# Reshaping an antibody's interface with YigI

The thioesterase YigI from Actinomycetes begins with a loop that runs into a helix, and a loop from the middle of its chain lies alongside. Together they form a largely nonpolar surface, interrupted by a serine and a glutamate on the helix. This was the patch covered by the antibody Fv studied here.

Target sequence: MTAIPLSVGEEILAAQPFNDLIGARLTRFEPGEAVLELDIADRHRQQFGVVHGGVLSYLVDNTLTFACGTVLGAGIVTAGLTVSYLAAARDGVLRATATVTAHAGRRAVATVTVEEIAPDGTARTCAAGQGSAVATRA

Starting Fv: VH: QVQLVQSGAEVKKPGASVKVSCKASGYTFEKYKINWVRQAPGQGLEWMGEINPKDGKTYYDEKFQGRVTMTRDTSISTAYMELSRLRSDDTAVYYCARKNKKKAHGFDYWGQGTTVTVSS VL: DIQMTQSPSFLSASVGDRVTITCRASQSLLNFLAWYQQKPEKAPKRLIYKATTLDSGVPSRFSGSGSGTEFTLTISSLQPEDFATYYCQQNVYETATFGQGTKLEIK

Structure prediction before any mutation:
């Protein structure tokens, strides 16, 4: 069995106009797993200079949806999302890693961890979440 | 208006080579990959390979590795497919097709086809 | 290697019939699948891309559905000009694999 190429996932992400606004990139797209990365820029900051919680929530949401898509197929939508914000993120790269934990029928559940990767390469978890996706009727 | 116009029919003997041309017009040639597909009489469509006109990189189906060469000349917006060591079962219609920029969209324009007949 | 299997390979139907052609893939294609119509001695013509999106100028009686490993092409009310051979094509991998085709003939 040949894994779906990363370039296919990149094409899916490029078709999302909201990601044109945010600027994330897909760096892993494997059965049950997906990774989005985002270079932190000023447009991602809230009024005190740290990354806005909405950006972290976006990364949790979209990364879980990509991961669930690997087991459900195309035409899926987020059905539920819970995010916990554990630490402020400021600089470097945000890396969201999603892993599917269960799927049945038209539904899948995934967990997501968001890390801030500092310029020196050290990683710190800044958010974590869980969510579900559902395949829309074909 | 996008158009792909192929060279004319060919009759070849076994062991010979054939080179089919595909001239593109109505778009920026370098921006879209060209694929080659053949169809033996009464048979289905068989993908042979593709070329990226921008850098000349190619991907060939395993069946044709070592016998097929795909090239292009960007100055005249033309792609070429050459098949060597021809056998009678290479008799087919050979098509060029433009691959859409988006993989999900498949092949949006096709040439008219070139009949290649290989007979003793 | 991705295997693409159409069913049926051969279909006989009458004008006005509803017909369904199925394409199955050995691995998930997501929605990276296209359908082509080919009439005798003509190049194929794209009908549907992204599994469900009709190409420009294609009559609304054609529809596509499915994702993953199973896809269908439906003609809701067959017309005389619809008698042709139909092919599915996967667009996920570097190789572009076609199904073996479904020949649709007049009953």
């Amino acid at each position: 069995m040949t894994a779906i190429p990363l370039s296919v996932g990149e094409e899916i992400l490029a078709a999302q106009p909201f990601n044109d606004l945010i600027g994330a990139r897909l760096t892993r797209f494997e059965p049950g797993e997906a990774v989005l990365e985002l270079d932190i820029a000023d447009r991602h900051r809230q009024q005190f200079g740290v990354v806005h919680g909405g950006v972290l929530s976006y990364l949790v949401d979209n990364t879980l949806t990509f991961a669930c898509g690997t087991v459900l197929g195309a035409g899926i939508v987020t059905a539920g999302l819970t995010v916990s914000y554990l630490a402020a993120a400021r600089d470097g790269v945000l890396r969201a890693t999603a892993t599917v934990t269960a799927h049945a029928g038209r539904r899948a559940v995934a967990t997501v961890t968001v890390e801030e990767i500092a310029p020196d390469g050290t990683a710190r978890t800044c958010a974590a979440g869980q969510g579900s996706a559902v395949a829309t009727r074909a | 208006q996008v158009q792909l116009v192929q060279s004319g029919a060919e009759v070849k003997k076994p062991g010979a080579s054939v080179k089919v041309s595909c001239k593109a017009s109505g778009y920026t040639f370098e921006k879209y990959k060209i694929n080659w597909v053949r169809q033996a009489p009464g048979q289905g469509l068989e993908w042979m390979g593709e070329i990226n006109p921008k850098d000349g990189k190619t991907y060939y189906d395993e069946k044709f590795q070592g016998r097929v060469t795909m090239t292009r000349d960007t100055s005249i917006s033309t792609a070429y497919m050459e098949l060597s060591r021809l056998r009678s079962d290479d008799t087919a219609v050979y098509y060029c097709a433009r691959k859409n920029k988006k993989k999900a969209h498949g092949f949006d324009y096709w040439g008219q086809g070139t009949t290649v007949t290989v007979s003793s | 290697d991705i295997q693409m299997t159409q069913s049926p390979s051969f279909l006989s139907a009458s004008v006005g019939d509803r017909v369904t052609i199925t394409c199955r893939a050995s691995q998930s294609l997501l929605n990276f699948l296209a359908w082509y119509q080919q009439k005798p001695e003509k190049a194929p013509k794209r009908l549907i891309y992204k599994a469900t999106t009709l190409d420009s100028g294609v009559p609304s009686r054609f529809s596509g559905s499915g994702s993953g490993t199973e896809f269908t092409l439906t003609i809701s009310s067959l017309q005389p000009e619809d008698f042709a051979t139909y092919y599915c094509q996967q667009n996920v991998y570097e190789t572009a694999t076609f199904g073996q085709g479904t020949k649709l003939e007049i009953k």

All structures and binding outcomes were computed, and none was measured. Each trial mutated the template, meaning the best design so far. Binder residues are marked VH or VL and numbered sequentially along each chain.

## Trial 1: VH Lys102→Arg, VL Phe32→Ser and VL Tyr93→Ile

VH Lys102 rested against target Glu11, and VL Phe32 covered target Val8, Glu11 and Ile12. VL Tyr93 lay along target Thr2, Ile4 and Pro5, hydrogen-bonding to the Thr2 backbone. Carrying these mutations, the Fv was predicted to be a far weaker binder than the template.

No reliable binding arrangement emerged. Stripping two aromatic rings from a nonpolar patch was a plausible cause, though no single mutation could be blamed.

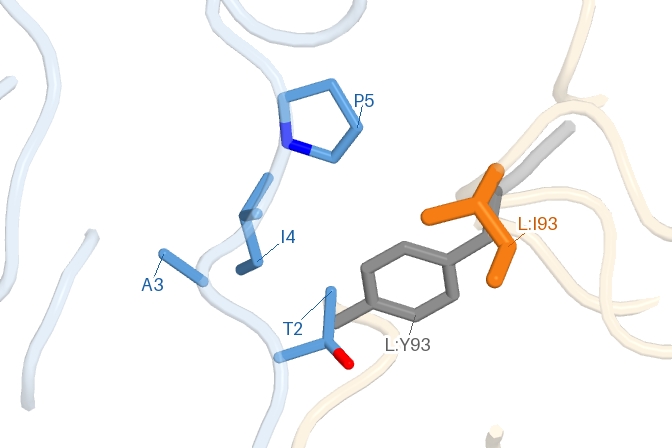
VL Tyr93→Ile overlaid on the template's pose, with the old side chain gray, the new one orange, and target Thr2, Ala3, Ile4 and Pro5 blue. Each close-up shows one of several predicted models, with close polar atoms joined by dashes; some don't hold up in repeat predictions, and the text doesn't count them.

## Trial 2: VH Lys33→Tyr

VH Lys33, in CDR-H1, had no consistent contact with YigI. The variant's predicted affinity sank below the template's.

The tyrosine found no steady partner either, while VL Tyr93 lost its hydrogen bond to target Thr2, suggesting an indirect effect.

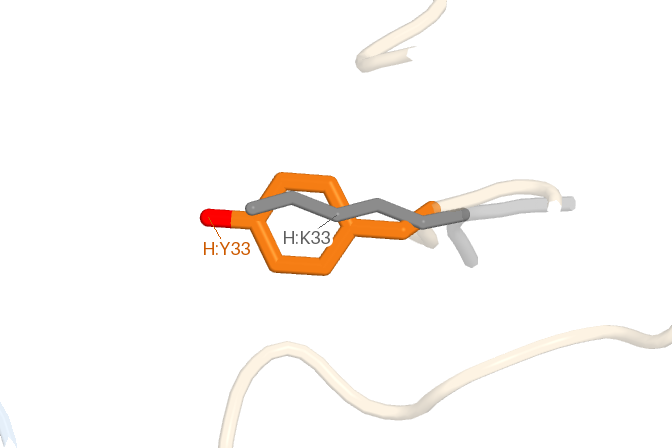
VH Lys33→Tyr, with no target residue near enough to show.

## Trial 3: VL Val92→Leu

VL Val92, in CDR-L3, only grazed target Ile4, Pro5 and Val8. With leucine included, the binder was expected to underperform the template badly.

The complex could not be modelled with confidence. Since leucine is also nonpolar, the trouble may have been its particular shape in this setting.

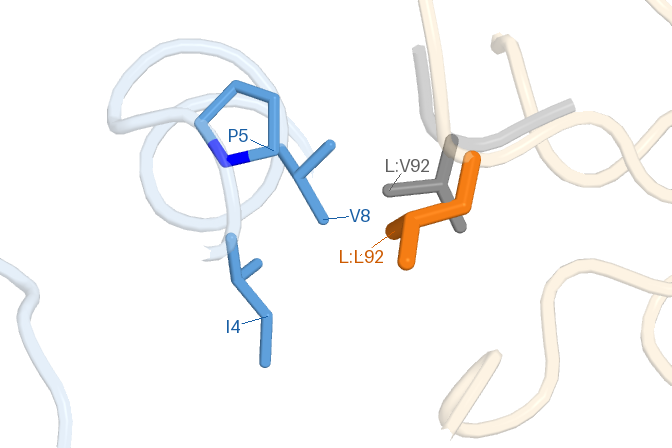
VL Val92→Leu beside target Ile4, Pro5 and Val8.

## Trial 4: VL Glu94→Tyr

Further along CDR-L3, VL Glu94 made no lasting contact with the target. The prediction was that tyrosine greatly weakened binding.

The Fv's placement became uncertain. The contacts did not explain why this template tolerated the swap so poorly.

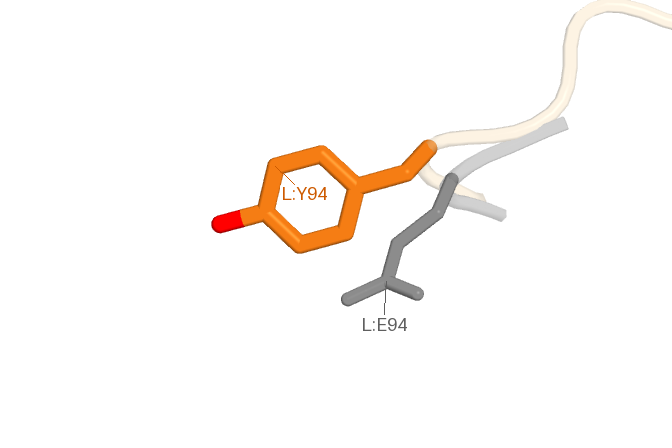
VL Glu94→Tyr overlaid on the template's pose, with no target residue within drawing range.

## Trial 5: VH Lys102→Arg, VL Leu30→Glu and VL Tyr93→Thr

VL Leu30 nestled against target Ile4, Phe29 and Gly73, while VH Lys102 touched target Glu11 and VL Tyr93 held the target's opening loop. Under these mutations, computed binding was far worse.

No dependable complex was found. Putting a charge among nonpolar groups and losing the tyrosine ring could each have been costly, but their effects were not separated.

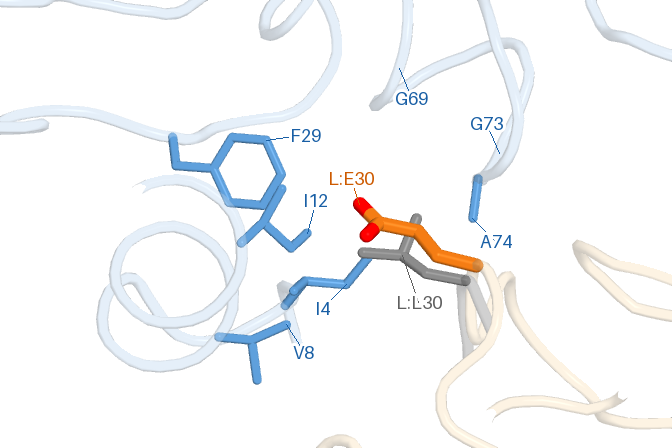
VL Leu30→Glu overlaid on the template's pose, among target residues including Ile4, Ile12, Phe29 and Gly73.

## Trial 6: VL Gln27→Tyr, Asn31→Tyr and Phe32→Val

In CDR-L1, VL Gln27 touched target Met1 and Thr2 and hydrogen-bonded to the latter's backbone. VL Asn31 met target Ala74, and VL Phe32 covered the helix. In this variant, modelled recognition of YigI was far poorer.

The structure was too uncertain to reveal new contacts. Valine may have left the helix poorly covered, although either bulky tyrosine could also have interfered.

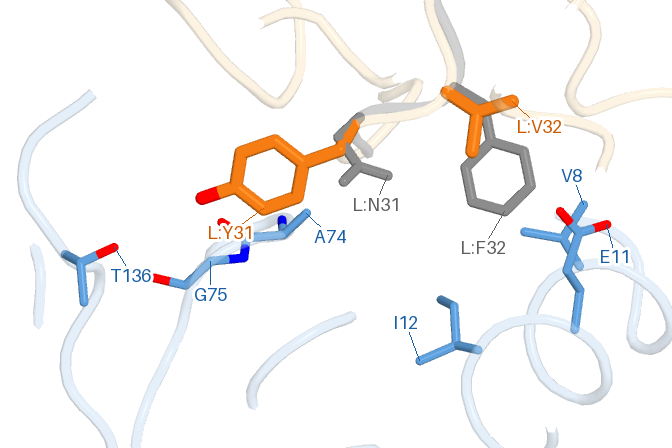
VL Phe32→Val and Asn31→Tyr overlaid on the template's pose, near target Val8, Glu11, Ile12 and Ala74.

## Trial 7: VL Tyr93→Lys

This time VL Tyr93, the partner of target Thr2, Ile4 and Pro5, changed alone. Carrying lysine, the Fv was predicted to bind far more weakly.

It had no well-defined position on YigI. Like the isoleucine and threonine tried earlier, lysine probably could not replace a broad ring tipped with a hydrogen-bonding hydroxyl.

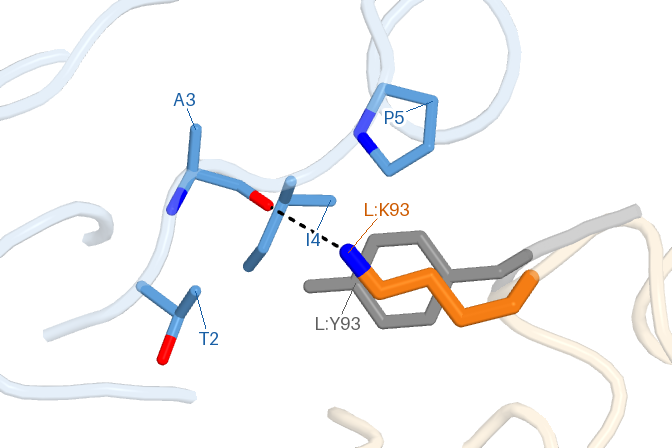
VL Tyr93→Lys beside target Thr2, Ala3, Ile4 and Pro5.

## Trial 8: VH Ala104→Met, VL Asn31→His and VL Val92→Ile

The backbone of VH Ala104 hydrogen-bonded to target Glu11. VL Asn31 touched target Ala74, and VL Val92 brushed target Ile4, Pro5 and Val8. The variant's computed affinity fell below the template's, so the starting Fv remained the template.

The binder shifted. VH Met104 reached target Val8, VL His31 lacked a steady partner, and VL Ile92 made only glancing contact. VL Leu30, Thr69 and Glu94 picked up target Ile12, Ala138 and Pro5, respectively. However, VL Gln27 left target Met1, and CDR-H3 lost its hydrogen bonds to target Ser7 and Glu11. The added packing apparently could not repay those losses.

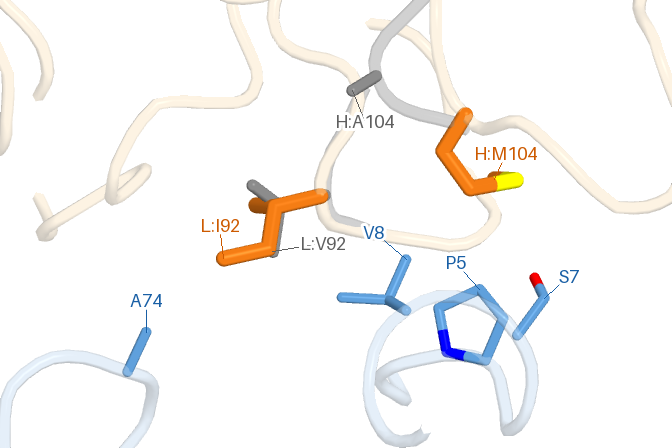
VH Ala104→Met and VL Val92→Ile near target Pro5, Ser7, Val8 and Ala74, with the old binder overlaid on the new pose.

## Trial 9: VH Lys103→Ser

VH Lys103, in CDR-H3, hydrogen-bonded to target Ser7 through its side chain and to target Glu11 through its backbone. With serine in place, the Fv was expected to outbind the template, and it became the new template.

VH Ser103 kept the backbone bond and engaged target Glu11 with its hydroxyl too. As the binder shifted, VL Leu30 traded target Ile4 for Ile12, and VL Gln27 released target Thr2. VL Tyr93 reached target Gly73 and bonded to the Ala74 backbone. A short side chain probably helped by holding its donor close to the backbone, where both could meet the same carboxylate.

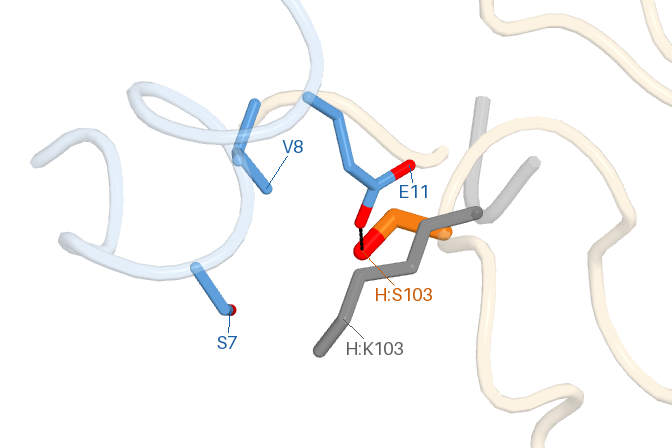
VH Lys103→Ser beside target Ser7, Val8 and Glu11.

## Trial 10: VL Val92→Phe

In the new template, VL Val92 sat against target Ile4. The prediction was that phenylalanine strengthened binding, and it was carried forward with VH Ser103.

The ring spanned target Ile4, Val8, Ile12 and Ala74. VL Ser28 also gained contact with target Ala74, while VL Tyr93 gave up its recent contacts with that loop. The flat ring likely filled the space between the helix and loops better than branched leucine or isoleucine, although those had been tried on a different template.

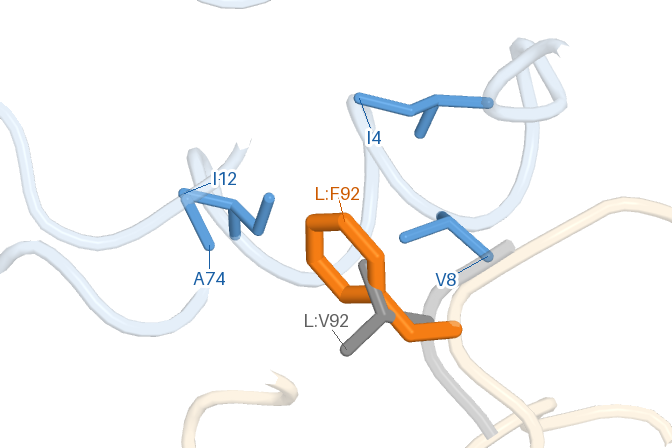
VL Val92→Phe among target Ile4, Val8, Ile12 and Ala74.

## Trial 11: VH Lys54→Glu

This mutation reversed the charge of a CDR-H2 residue with no steady target partner. Predicted binding was essentially unaffected, and the template was kept.

The glutamate was equally unengaged, so charge here probably mattered little.

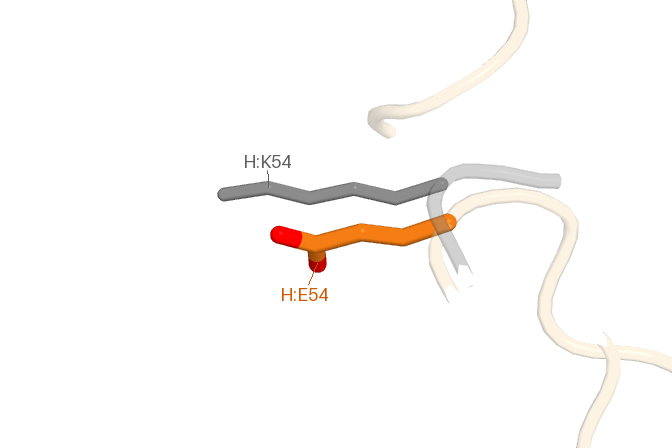
VH Lys54→Glu, with no target residue close enough to appear.

## Trial 12: VL Ser28→Thr

VL Ser28, in CDR-L1, leaned on target Ala74. In the threonine variant, modelled recognition was far poorer, and serine stayed.

Threonine still touched target Ala74, but VL Phe32 lost contact with target Ile12. The extra methyl may have nudged CDR-L1, though that small contact change hardly explained so large a drop.

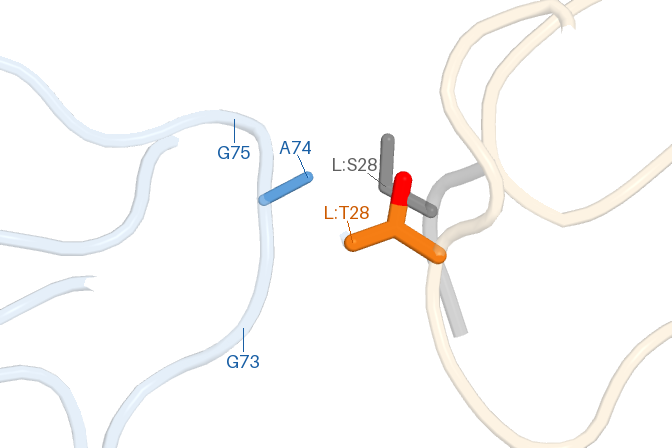
VL Ser28→Thr beside target Gly73, Ala74 and Gly75.

## Trial 13: VL Phe32→Asp

VL Phe32 still covered target Val8, Glu11 and Ile12. Carrying aspartate, the Fv was predicted to be a far weaker binder, leaving the template unchanged.

No convincing docked structure remained. Like serine and valine before it, aspartate probably offered too little surface to cover the helix, and its charge may also have repelled target Glu11.

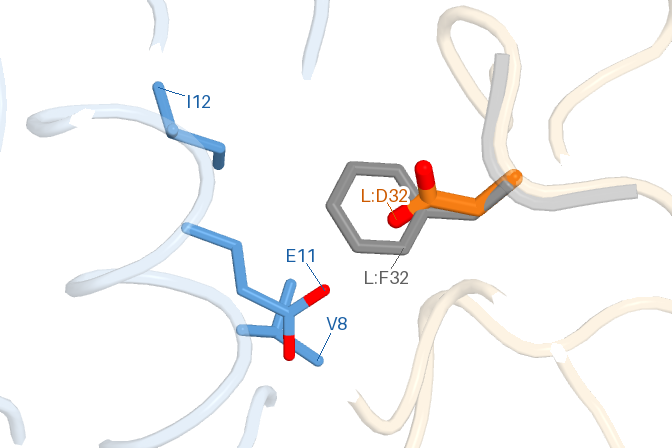
VL Phe32→Asp overlaid on the template's pose, facing target Val8, Glu11 and Ile12.

## Trial 14: VH Lys54→Glu, VL Asn91→Leu and VL Glu94→Tyr

VH Lys54 had no steady partner, and VL Asn91 skimmed target Val8. VL Glu94 by now touched target Ala3 and Pro5, sharing a backbone-to-backbone hydrogen bond with Ala3. The variant's predicted affinity rose above the template's, and all three mutations were kept.

VL Tyr94 preserved the glutamate's contacts and added target Ile4. VL Leu91 still only skimmed target Val8, and VH Glu54 stayed unengaged. Because the VH mutation had been neutral alone, the gain probably came from one or both VL mutations. The contrast with trial 4 suggested that tyrosine's value depended on its surroundings, perhaps on CDR-L3 already lying against the target's opening loop.

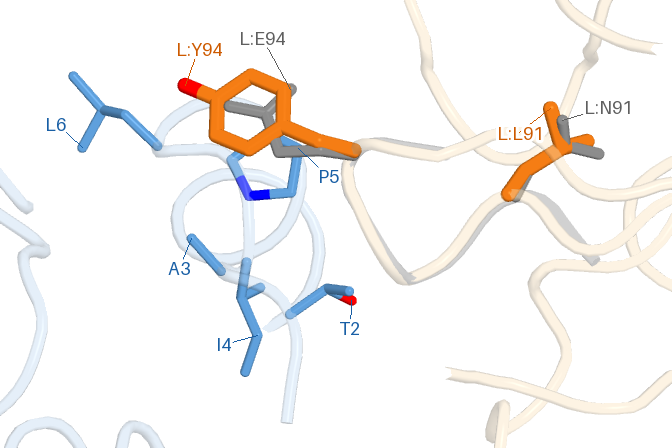
VL Glu94→Tyr and Asn91→Leu with target Thr2, Ala3, Ile4, Pro5 and Leu6.

## The final design

The best design came from trial 14. It combined VH Lys54→Glu and Lys103→Ser with VL Asn91→Leu, Val92→Phe and Glu94→Tyr. It was predicted to bind far better than the starting Fv, through a confidently modelled interface.

Final Fv: VH: QVQLVQSGAEVKKPGASVKVSCKASGYTFEKYKINWVRQAPGQGLEWMGEINPEDGKTYYDEKFQGRVTMTRDTSISTAYMELSRLRSDDTAVYYCARKNKKSAHGFDYWGQGTTVTVSS VL: DIQMTQSPSFLSASVGDRVTITCRASQSLLNFLAWYQQKPEKAPKRLIYKATTLDSGVPSRFSGSGSGTEFTLTISSLQPEDFATYYCQQLFYYTATFGQGTKLEIK

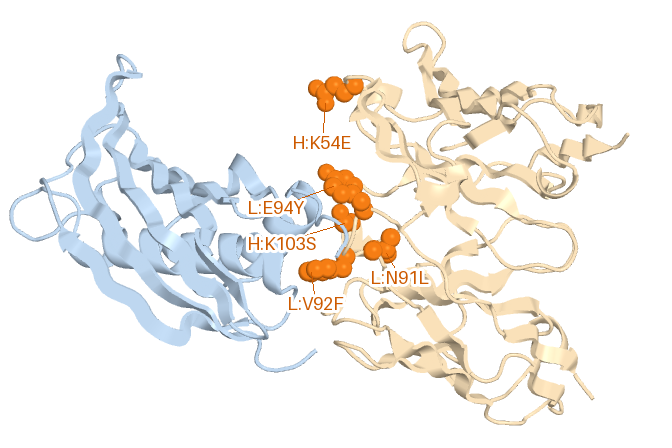
The whole final complex, with YigI pale blue, the Fv pale orange, and side chains that differ from the start as orange spheres.

## What YigI wants from a binder

The predictions favored aromatic cover for the nonpolar patch: VL Phe32 over the helix, VL Phe92 bridging target Ile4, Val8, Ile12 and Ala74, and VL Tyr93 along the opening loop. VL Leu30 added nonpolar contact with target Ile12 and Ala74. VL Tyr94 extended the cover across target Ala3 to Pro5, but was favored only alongside other mutations.

At the polar spot, they favored a small hydrogen-bonding residue. In the final model, VH Ser103 bonded to target Ser7 and Glu11, and the backbones of VH Ser103 and Ala104 also held that glutamate.

They argued against small or charged replacements for VL Phe32 and Tyr93, and against gaining packing at the expense of CDR-H3's hydrogen bonds. Even conservative swaps deserved caution, since VL Ser28→Thr and Val92→Leu each sharply reduced predicted binding.